User: My target is a DinB family protein from Bacteroidota, possibly just one domain of it, and I have a 74-residue minibinder.

Target: MKDTVNKLKQLLNSGKKYISNSSESDLSLKPAPEKWSKKEILGHLIDSAINNLQRFTEIQFEDKPYPIRKYNQDELVKANDYQNAEITELLNFWLALNQRIVSVMNQQTEETLNYKIDFGKGEISDLRFLMTDYVDHLEHHLKQIF

Starting design: GYSEAGQRLIDLLTELIASMRASTSPIISDLEFTLFKFAEQRFRQDVAAGKVSEREQERIRALLAEAKALVEAQ

The predicted pose of the binder on its target:
Amino acid sequence: MKDTVNKLKQLLNSGKKYISNSSESDLSLKPAPEKWSKKEILGHLIDSAINNLQRFTEIQFEDKPYPIRKYNQDELVKANDYQNAEITELLNFWLALNQRIVSVMNQQTEETLNYKIDFGKGEISDLRFLMTDYVDHLEHHLKQIF
Amino acid sequence: GYSEAGQRLIDLLTELIASMRASTSPIISDLEFTLFKFAEQRFRQDVAAGKVSEREQERIRALLAEAKALVEAQ
């Protein structure tokens, strides 16, 4: 678990530095009408953080295998209107959510990391995988911002 | 054919690739990303446990490479 937490912290620092040093016009640029701006990608990472913090905490007391709940990423980005939000609001929220996630990750034991998760159709994994996947997904999208 | 473990991975990856190719979303869906990472982890576990033959491993690696390219393209 330490490697996953350290990777997350490094990614958060890199993201904070990049976004803090970027112009509003660069962050708001939509490459095409149907493509997301860097602000909208950050908004997607906010939605990912909200949903995964819920998953990481609910699994502690819900029945196992814990059924993974889907969320509609495209509709959430649209409904939040991240394109028109202030970048400092988005950045601070993203960082605060992830500070909470780091704390939750640091609380896990070998027992809790083995809590089983049902991804549907009999595909079973565990909390360790989900937490690692969260950080890999965050990394994937930060590479799209940079 | 393939073992049960090998066939499950082949089926998962084949369906995942088709889904990603058909998608019109501006980015890869969270579920598609997660299922790709899950397939990668399951493959490593199955290789380590001796559950998949060398022939199955070659097929699955090819599917993983194709899926990875789609993930990285969005």

How does the design sit?

Reply: All structures and binding effects here come from computation, not measurement. The binder's second helix carries most of the interface: Asp30, Phe33, Thr34, Lys37 and Phe38 meet a surface that includes target Tyr71, Phe129, Asp133, Asp136, His137 and His140. The preceding loop lies against target Trp36, Gln73 and Asp74. From the first helix, Arg8 and Glu15 form salt bridges with target Glu123 and Lys121.

User: Taking that as the parent, what about Asp30Glu + Glu54Asp? Asp30 hydrogen-bonds to target His44, Tyr71 and His137, while Glu54, in the third helix, has no stable contact.

Reply: Predicted affinity increases, and this mutant becomes the parent. Glu30 keeps the bond to target Tyr71, trades those to the histidines for Ser48 and Asn52, and forms a salt bridge with Arg55. Asp54 stays off the interface, so the likely cause is glutamate's longer reach, though neither swap appears alone.

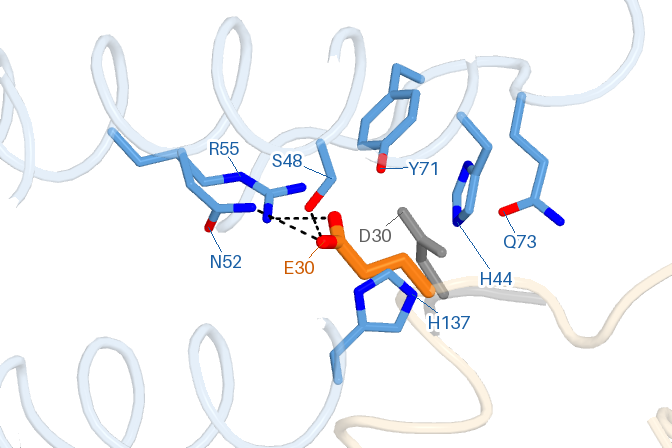
Asp30Glu near target His44, Ser48, Asn52, Arg55 and Tyr71, with the old side chain gray, the new one orange and target residues blue. Dashes in these pictures mark polar contacts in a single prediction; the description keeps to bonds found in a majority of the models.

User: And Arg8Asn + Glu15Lys? Arg8 bonds to target Glu123 and the Gly122 backbone, and Glu15 pairs with target Lys121.

Reply: The mutant ranks about level with the parent, which stays. Asn8 loses hold of the target, and Lys15 puts a positive charge near target Lys121. These salt bridges seem to contribute little, perhaps because water competes for the charges.

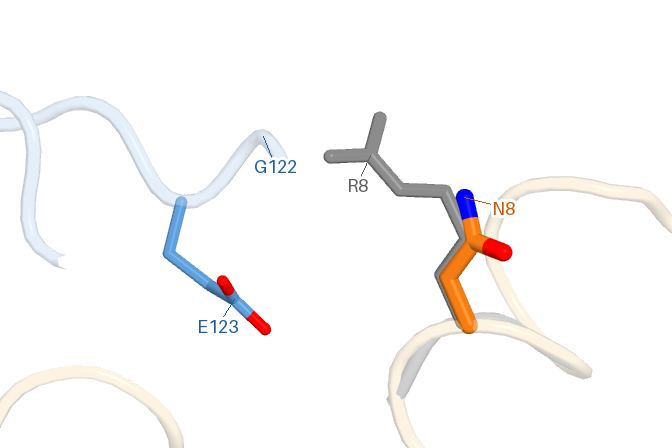
Arg8Asn beside target Gly122 and Glu123.

User: What does Phe33Leu + Leu35Phe do in the second helix? Phe33 rests on target Asp133, Asp136, His137 and His140; Leu35 only grazes target Phe119.

Reply: It is predicted to weaken binding and is dropped. Leu33 keeps the target histidines but loses the aspartates, while Phe35 reaches target Phe119, Lys121 and Glu123. Losing the broad ring at 33 may cost more than the added packing repays, although Phe35 could itself be unfavorable.

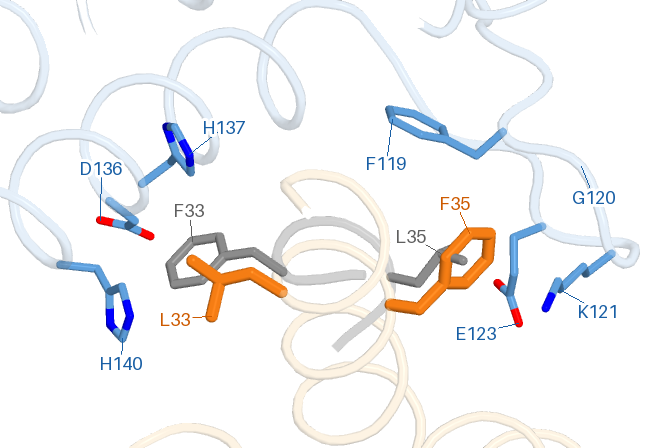
Phe33Leu + Leu35Phe among target Phe119, Lys121, Glu123, Asp136, His137 and His140.

User: How about Leu31Met + Gln41Pro? Both are in the second helix, Leu31 against target Lys70 and Gln41 brushing target Ser125 and Phe129.

Reply: This ranks far lower, so the parent stands. The mutant has no reliably predicted placement, leaving its contacts unknown. Proline lacks the backbone hydrogen a helix needs and may distort this one, but Met31 cannot be ruled out.

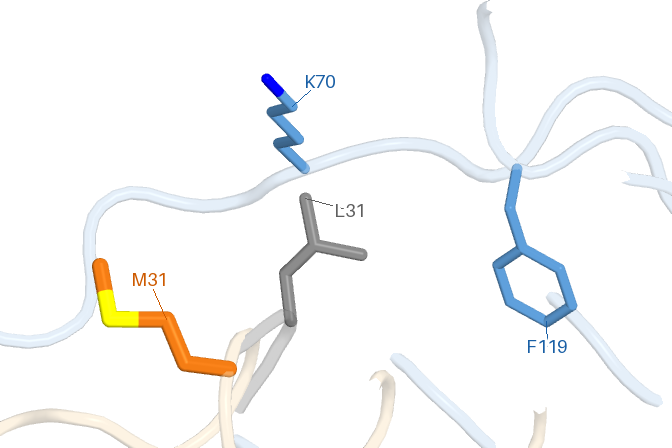
Leu31Met near target Lys70 and Phe119, with the mutant overlaid on the parent's pose.

User: Consider Ser25His + Glu72Arg. Ser25, in the loop, hydrogen-bonds to target Asp74, and Glu72, in the third helix, barely reaches target His140.

Reply: The pair is expected to hurt and is not kept. His25 retains the bond to target Asp74, and Arg72 has no lasting contact. Binder Pro26 slips off target Trp36, Ile27 leaves target His141, and Glu30 loses target Ser48, so the bulkier histidine may be displacing the loop.

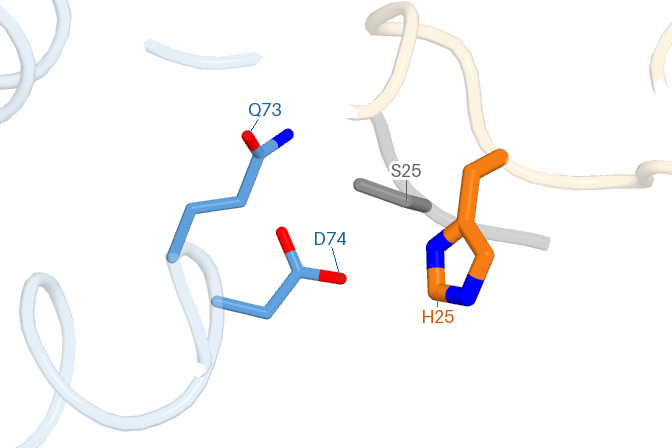
Ser25His beside target Gln73 and Asp74.

User: What about Glu15Asp + Gln74Glu? Glu15 pairs with target Lys121, and the backbone of the binder's terminal Gln74 bonds to target Gln144.

Reply: Predicted affinity is essentially unchanged, as is the parent. Both new residues keep those partners. Binder Glu30 loses its bridge to target Arg55 and sits near target Asp133, suggesting that this bridge is dispensable.

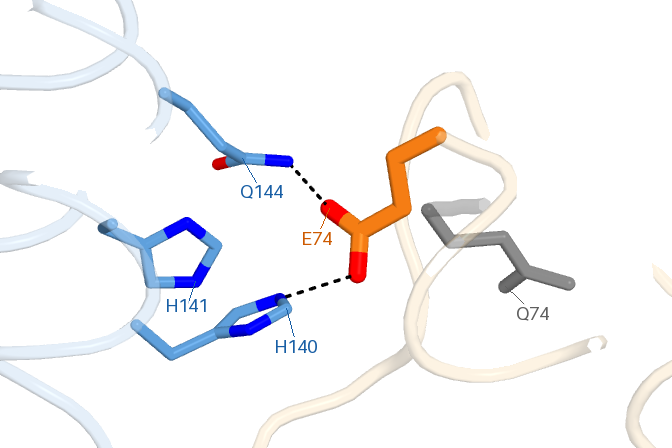
Gln74Glu near target His140, His141 and Gln144.

User: In the loop, Pro26 and Ile27 both lie on target Trp36, and Ile27 also touches target His141. What happens with Pro26Arg + Ile27Ala?

Reply: The mutant ranks higher and becomes the parent. Arg26 spreads across target Glu34, Trp36 and Asp74 and bonds to the target's Pro33 backbone, despite approaching its positive Lys30. Ala27 keeps target Trp36, and its backbone bonds to target Gln73. A smaller residue at 27 may let the loop settle better, but either swap could be responsible.

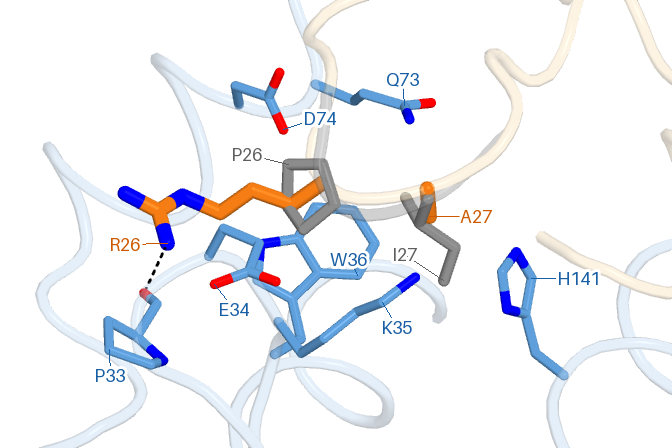
Pro26Arg + Ile27Ala against target Pro33, Glu34, Trp36, Gln73, Asp74 and His141.

User: And Ala27Leu + Phe33Arg? Ala27 contacts target Trp36 and Gln73; Phe33 covers target Asp133, Asp136, His137 and His140.

Reply: Predicted affinity decreases, so neither swap stays. Leu27 touches target Trp36 but loses the backbone bond to Gln73. Arg33 forms a salt bridge with target Asp133 and keeps the histidines. That bridge may be a poor substitute for an aromatic ring, or leucine may crowd the loop.

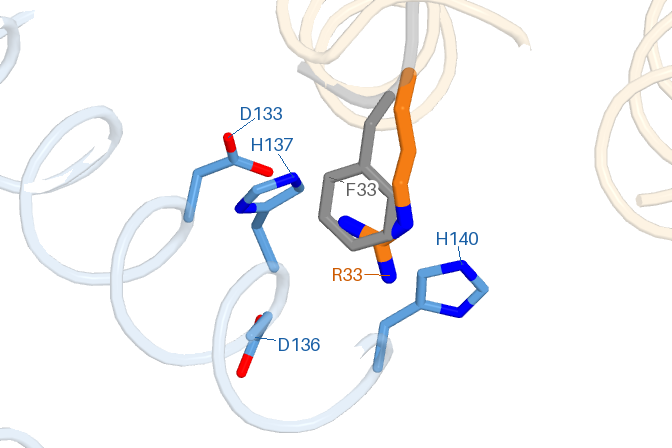
Phe33Arg facing target Asp133, Asp136, His137 and His140.

User: How does Leu31Phe + Arg42Lys fare? Leu31 leans on target Lys70, and Arg42, in the same helix, bonds to the target's Ile124 backbone.

Reply: It is expected to make little difference, and the parent remains. Phe31 adds target Ile68, while Lys42 loses the backbone bond. Either both changes matter little or they offset each other.

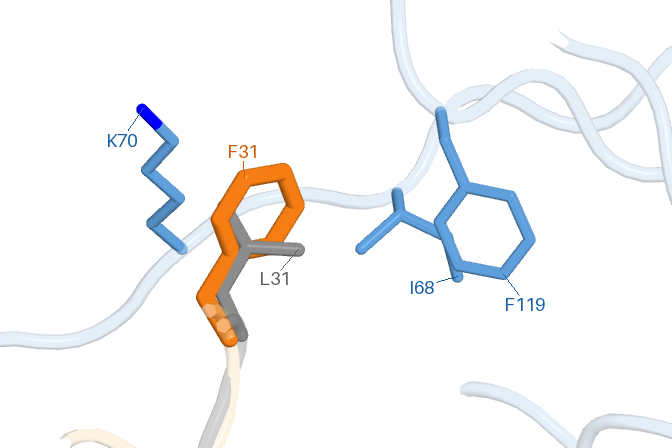
Leu31Phe near target Ile68, Lys70 and Phe119.

User: What if the swaps are Arg8Asn + Phe33Leu? Arg8 pairs with target Glu123, and Phe33 spans the target's aspartates and histidines.

Reply: That is predicted to weaken binding sharply and is discarded. Asn8 only skims target Lys121 and Glu123, and Leu33 holds just target His140. Arg8Asn was tolerated earlier, whereas both mutants with Phe33Leu rank lower, which points toward the lost ring.

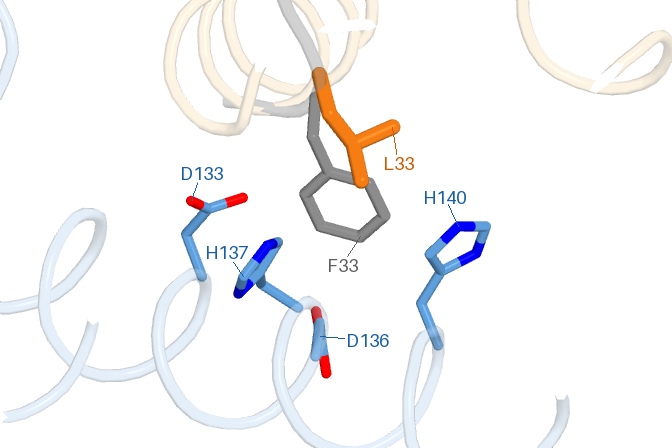
Phe33Leu beside target Asp133, Asp136, His137 and His140.

User: And Arg26Trp + Phe33Thr? Arg26 contacts target Pro33, Glu34, Trp36 and Asp74, while Phe33 has that same aspartate and histidine patch.

Reply: Predicted affinity decreases steeply; the parent is retained. Trp26 lies along target Glu34, Lys35 and Trp36 without arginine's hydrogen bonds, and Thr33 scarcely meets target Asp133 and His137. Threonine is probably too small to cover the patch and is less suited to helices, though Trp26 may contribute.

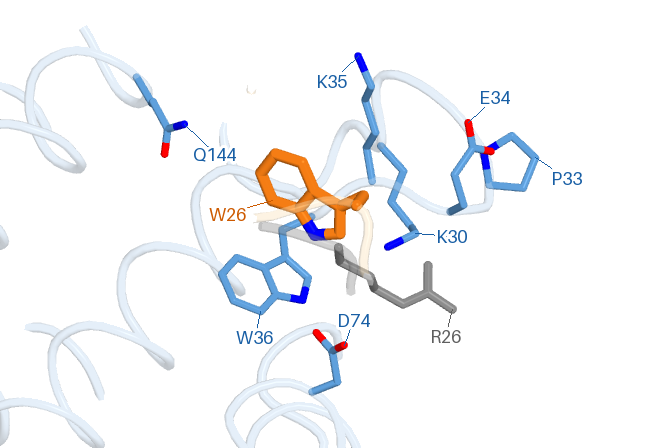
Arg26Trp near target Lys30, Pro33, Glu34, Lys35, Trp36 and Asp74.

User: What about Ala27Gly + Phe38Tyr? Ala27 touches target Trp36 and Gln73. Phe38, in the second helix, sits against target Phe119, Glu123, Ile124, Ser125 and Phe129.

Reply: The ranking hardly moves, so the parent carries on. Gly27 makes no steady contact, while Tyr38 preserves most of the packing and hydrogen-bonds to target Glu123. Either ring seems to fit, although the new bond could be masking a cost in the loop.

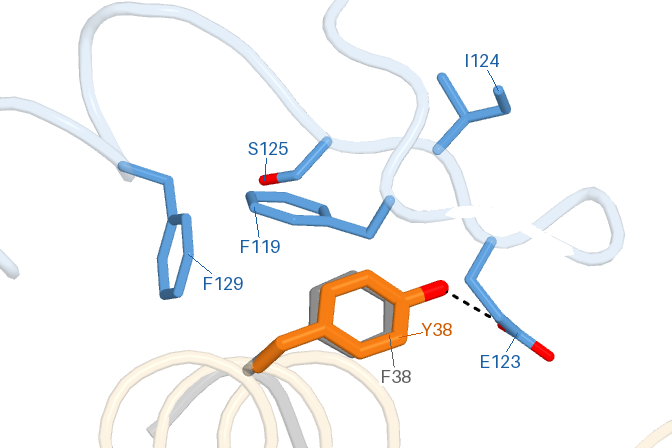
Phe38Tyr among target Phe119, Glu123, Ile124, Ser125 and Phe129.

User: Take Glu15Tyr + Arg26Tyr. Glu15 pairs with target Lys121, and Arg26 stretches over target Pro33, Glu34, Trp36 and Asp74.

Reply: Binding is predicted to stay about the same, and neither is adopted. Tyr15 rests against target Lys121. Tyr26 covers target Glu34, Lys35 and Trp36 and keeps the backbone bond to Asp74. Neither position appears to need a charge.

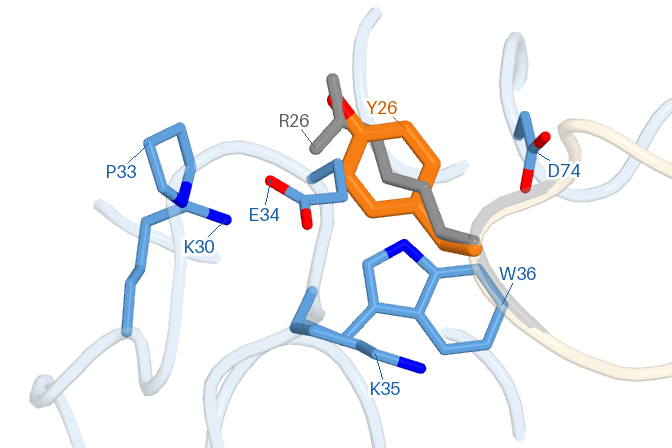
Arg26Tyr near target Pro33, Glu34, Lys35, Trp36 and Asp74.

User: And Glu15Leu + Thr34Gln? Glu15 has its bridge to target Lys121. Thr34, in the second helix, nestles against target Phe119 and Phe129 and hydrogen-bonds to Asp133.

Reply: This is expected to hurt a great deal and is set aside. Leu15 loses contact, and Gln34 gives up both target Phe129 and the bond to Asp133. Position 15 has tolerated varied residues, so Gln34 is the likelier cause: it may be too long for a spot that suits threonine's methyl and hydroxyl.

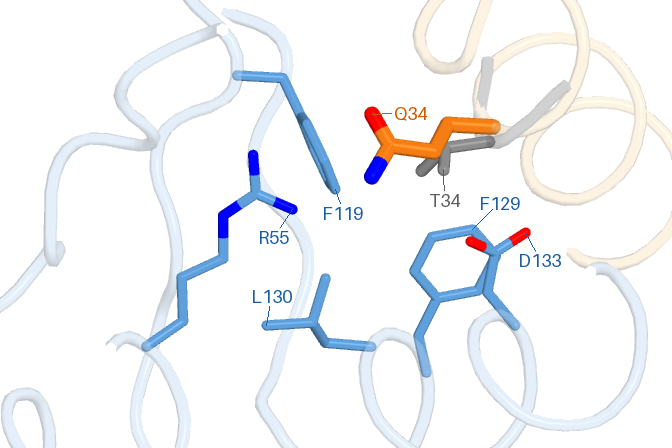
Thr34Gln among target Arg55, Phe119, Phe129, Leu130 and Asp133.

User: How about Glu15Asp + Lys37Arg? Glu15 pairs with target Lys121, and Lys37, in the second helix, lies on target Phe129 and pairs with Asp136.

Reply: The mutant ranks alongside the parent without replacing it. Asp15 keeps its salt bridge, while Arg37 keeps target Phe129 but loses Asp136. Packing may matter more at 37 than the charge pair does.

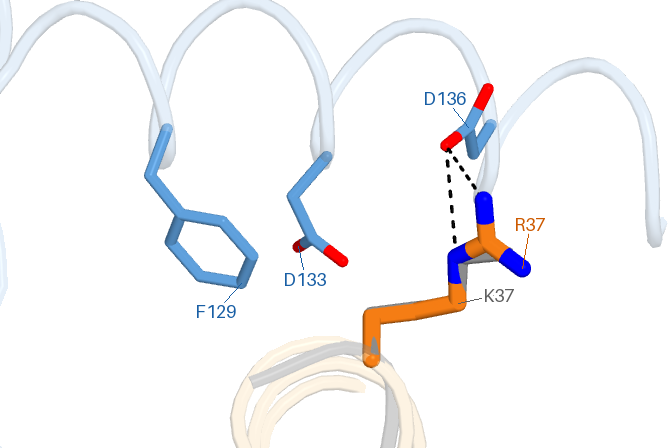
Lys37Arg near target Phe129, Asp133 and Asp136.

User: What does Arg26Pro + Leu31Glu do? Arg26 touches target Pro33, Glu34, Trp36 and Asp74, close to Lys30, and Leu31 rests on target Lys70.

Reply: It is predicted to strengthen binding, making it the new parent. Glu31 keeps the packing on target Lys70 and adds a salt bridge to it. The restored Pro26 lies on target Glu34, Lys35 and Trp36, removing the like charge near Lys30 and perhaps stiffening the loop. Either could explain the gain. Its return also hints that Ala27 mattered more than Arg26 earlier.

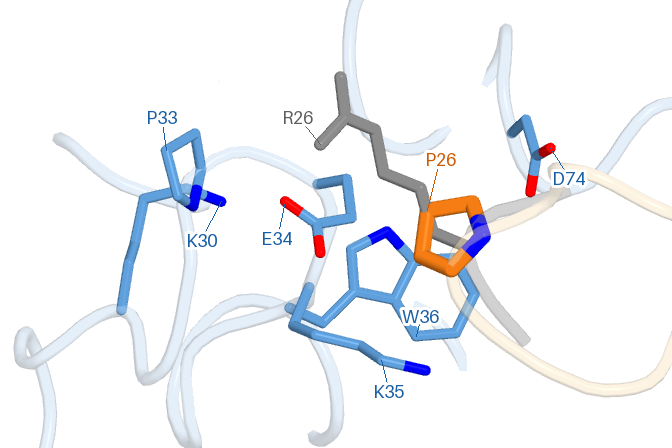
Arg26Pro beside target Lys30, Pro33, Glu34, Lys35, Trp36 and Asp74.

User: Which design is best overall?

Reply: That mutant, which amounts to Ile27Ala + Asp30Glu + Leu31Glu + Glu54Asp. It ranks far higher than the start, with a confidently predicted interface.

Final design: GYSEAGQRLIDLLTELIASMRASTSPAISEEEFTLFKFAEQRFRQDVAAGKVSDREQERIRALLAEAKALVEAQ

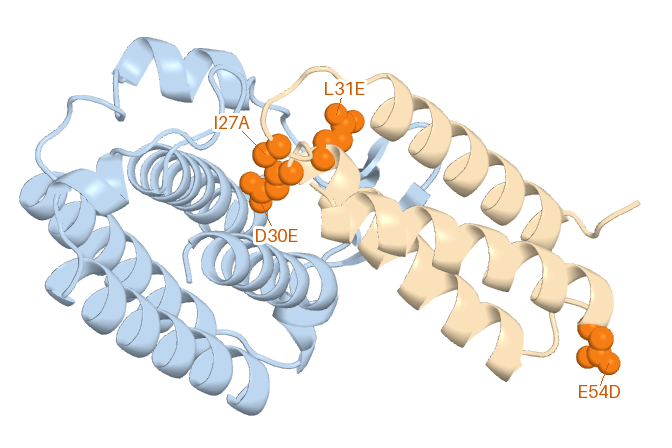
The whole final complex, with the target pale blue, the binder pale orange and side chains that differ from the start as orange spheres.

User: So what does this target want from a binder?

Reply: Since swaps came in pairs, single-position preferences are inferences. The predictions favor an intact second helix with phenylalanine at 33 over target His137 and His140, and threonine at 34 against target Phe119, Phe129 and Asp133. They favor glutamate at 30, reaching target Ser48, Asn52 and Tyr71, and at 31, pairing with target Lys70. Near target Phe129, lysine or arginine suits 37 and an aromatic ring suits 38.

In the loop, they favor serine at 25, with proline at 26 and a small residue at 27 against target Trp36. Positions 8 and 15 look permissive. They argue against proline within the second helix, bulk at 25 or 27, a long side chain at 34, and giving up the ring at 33.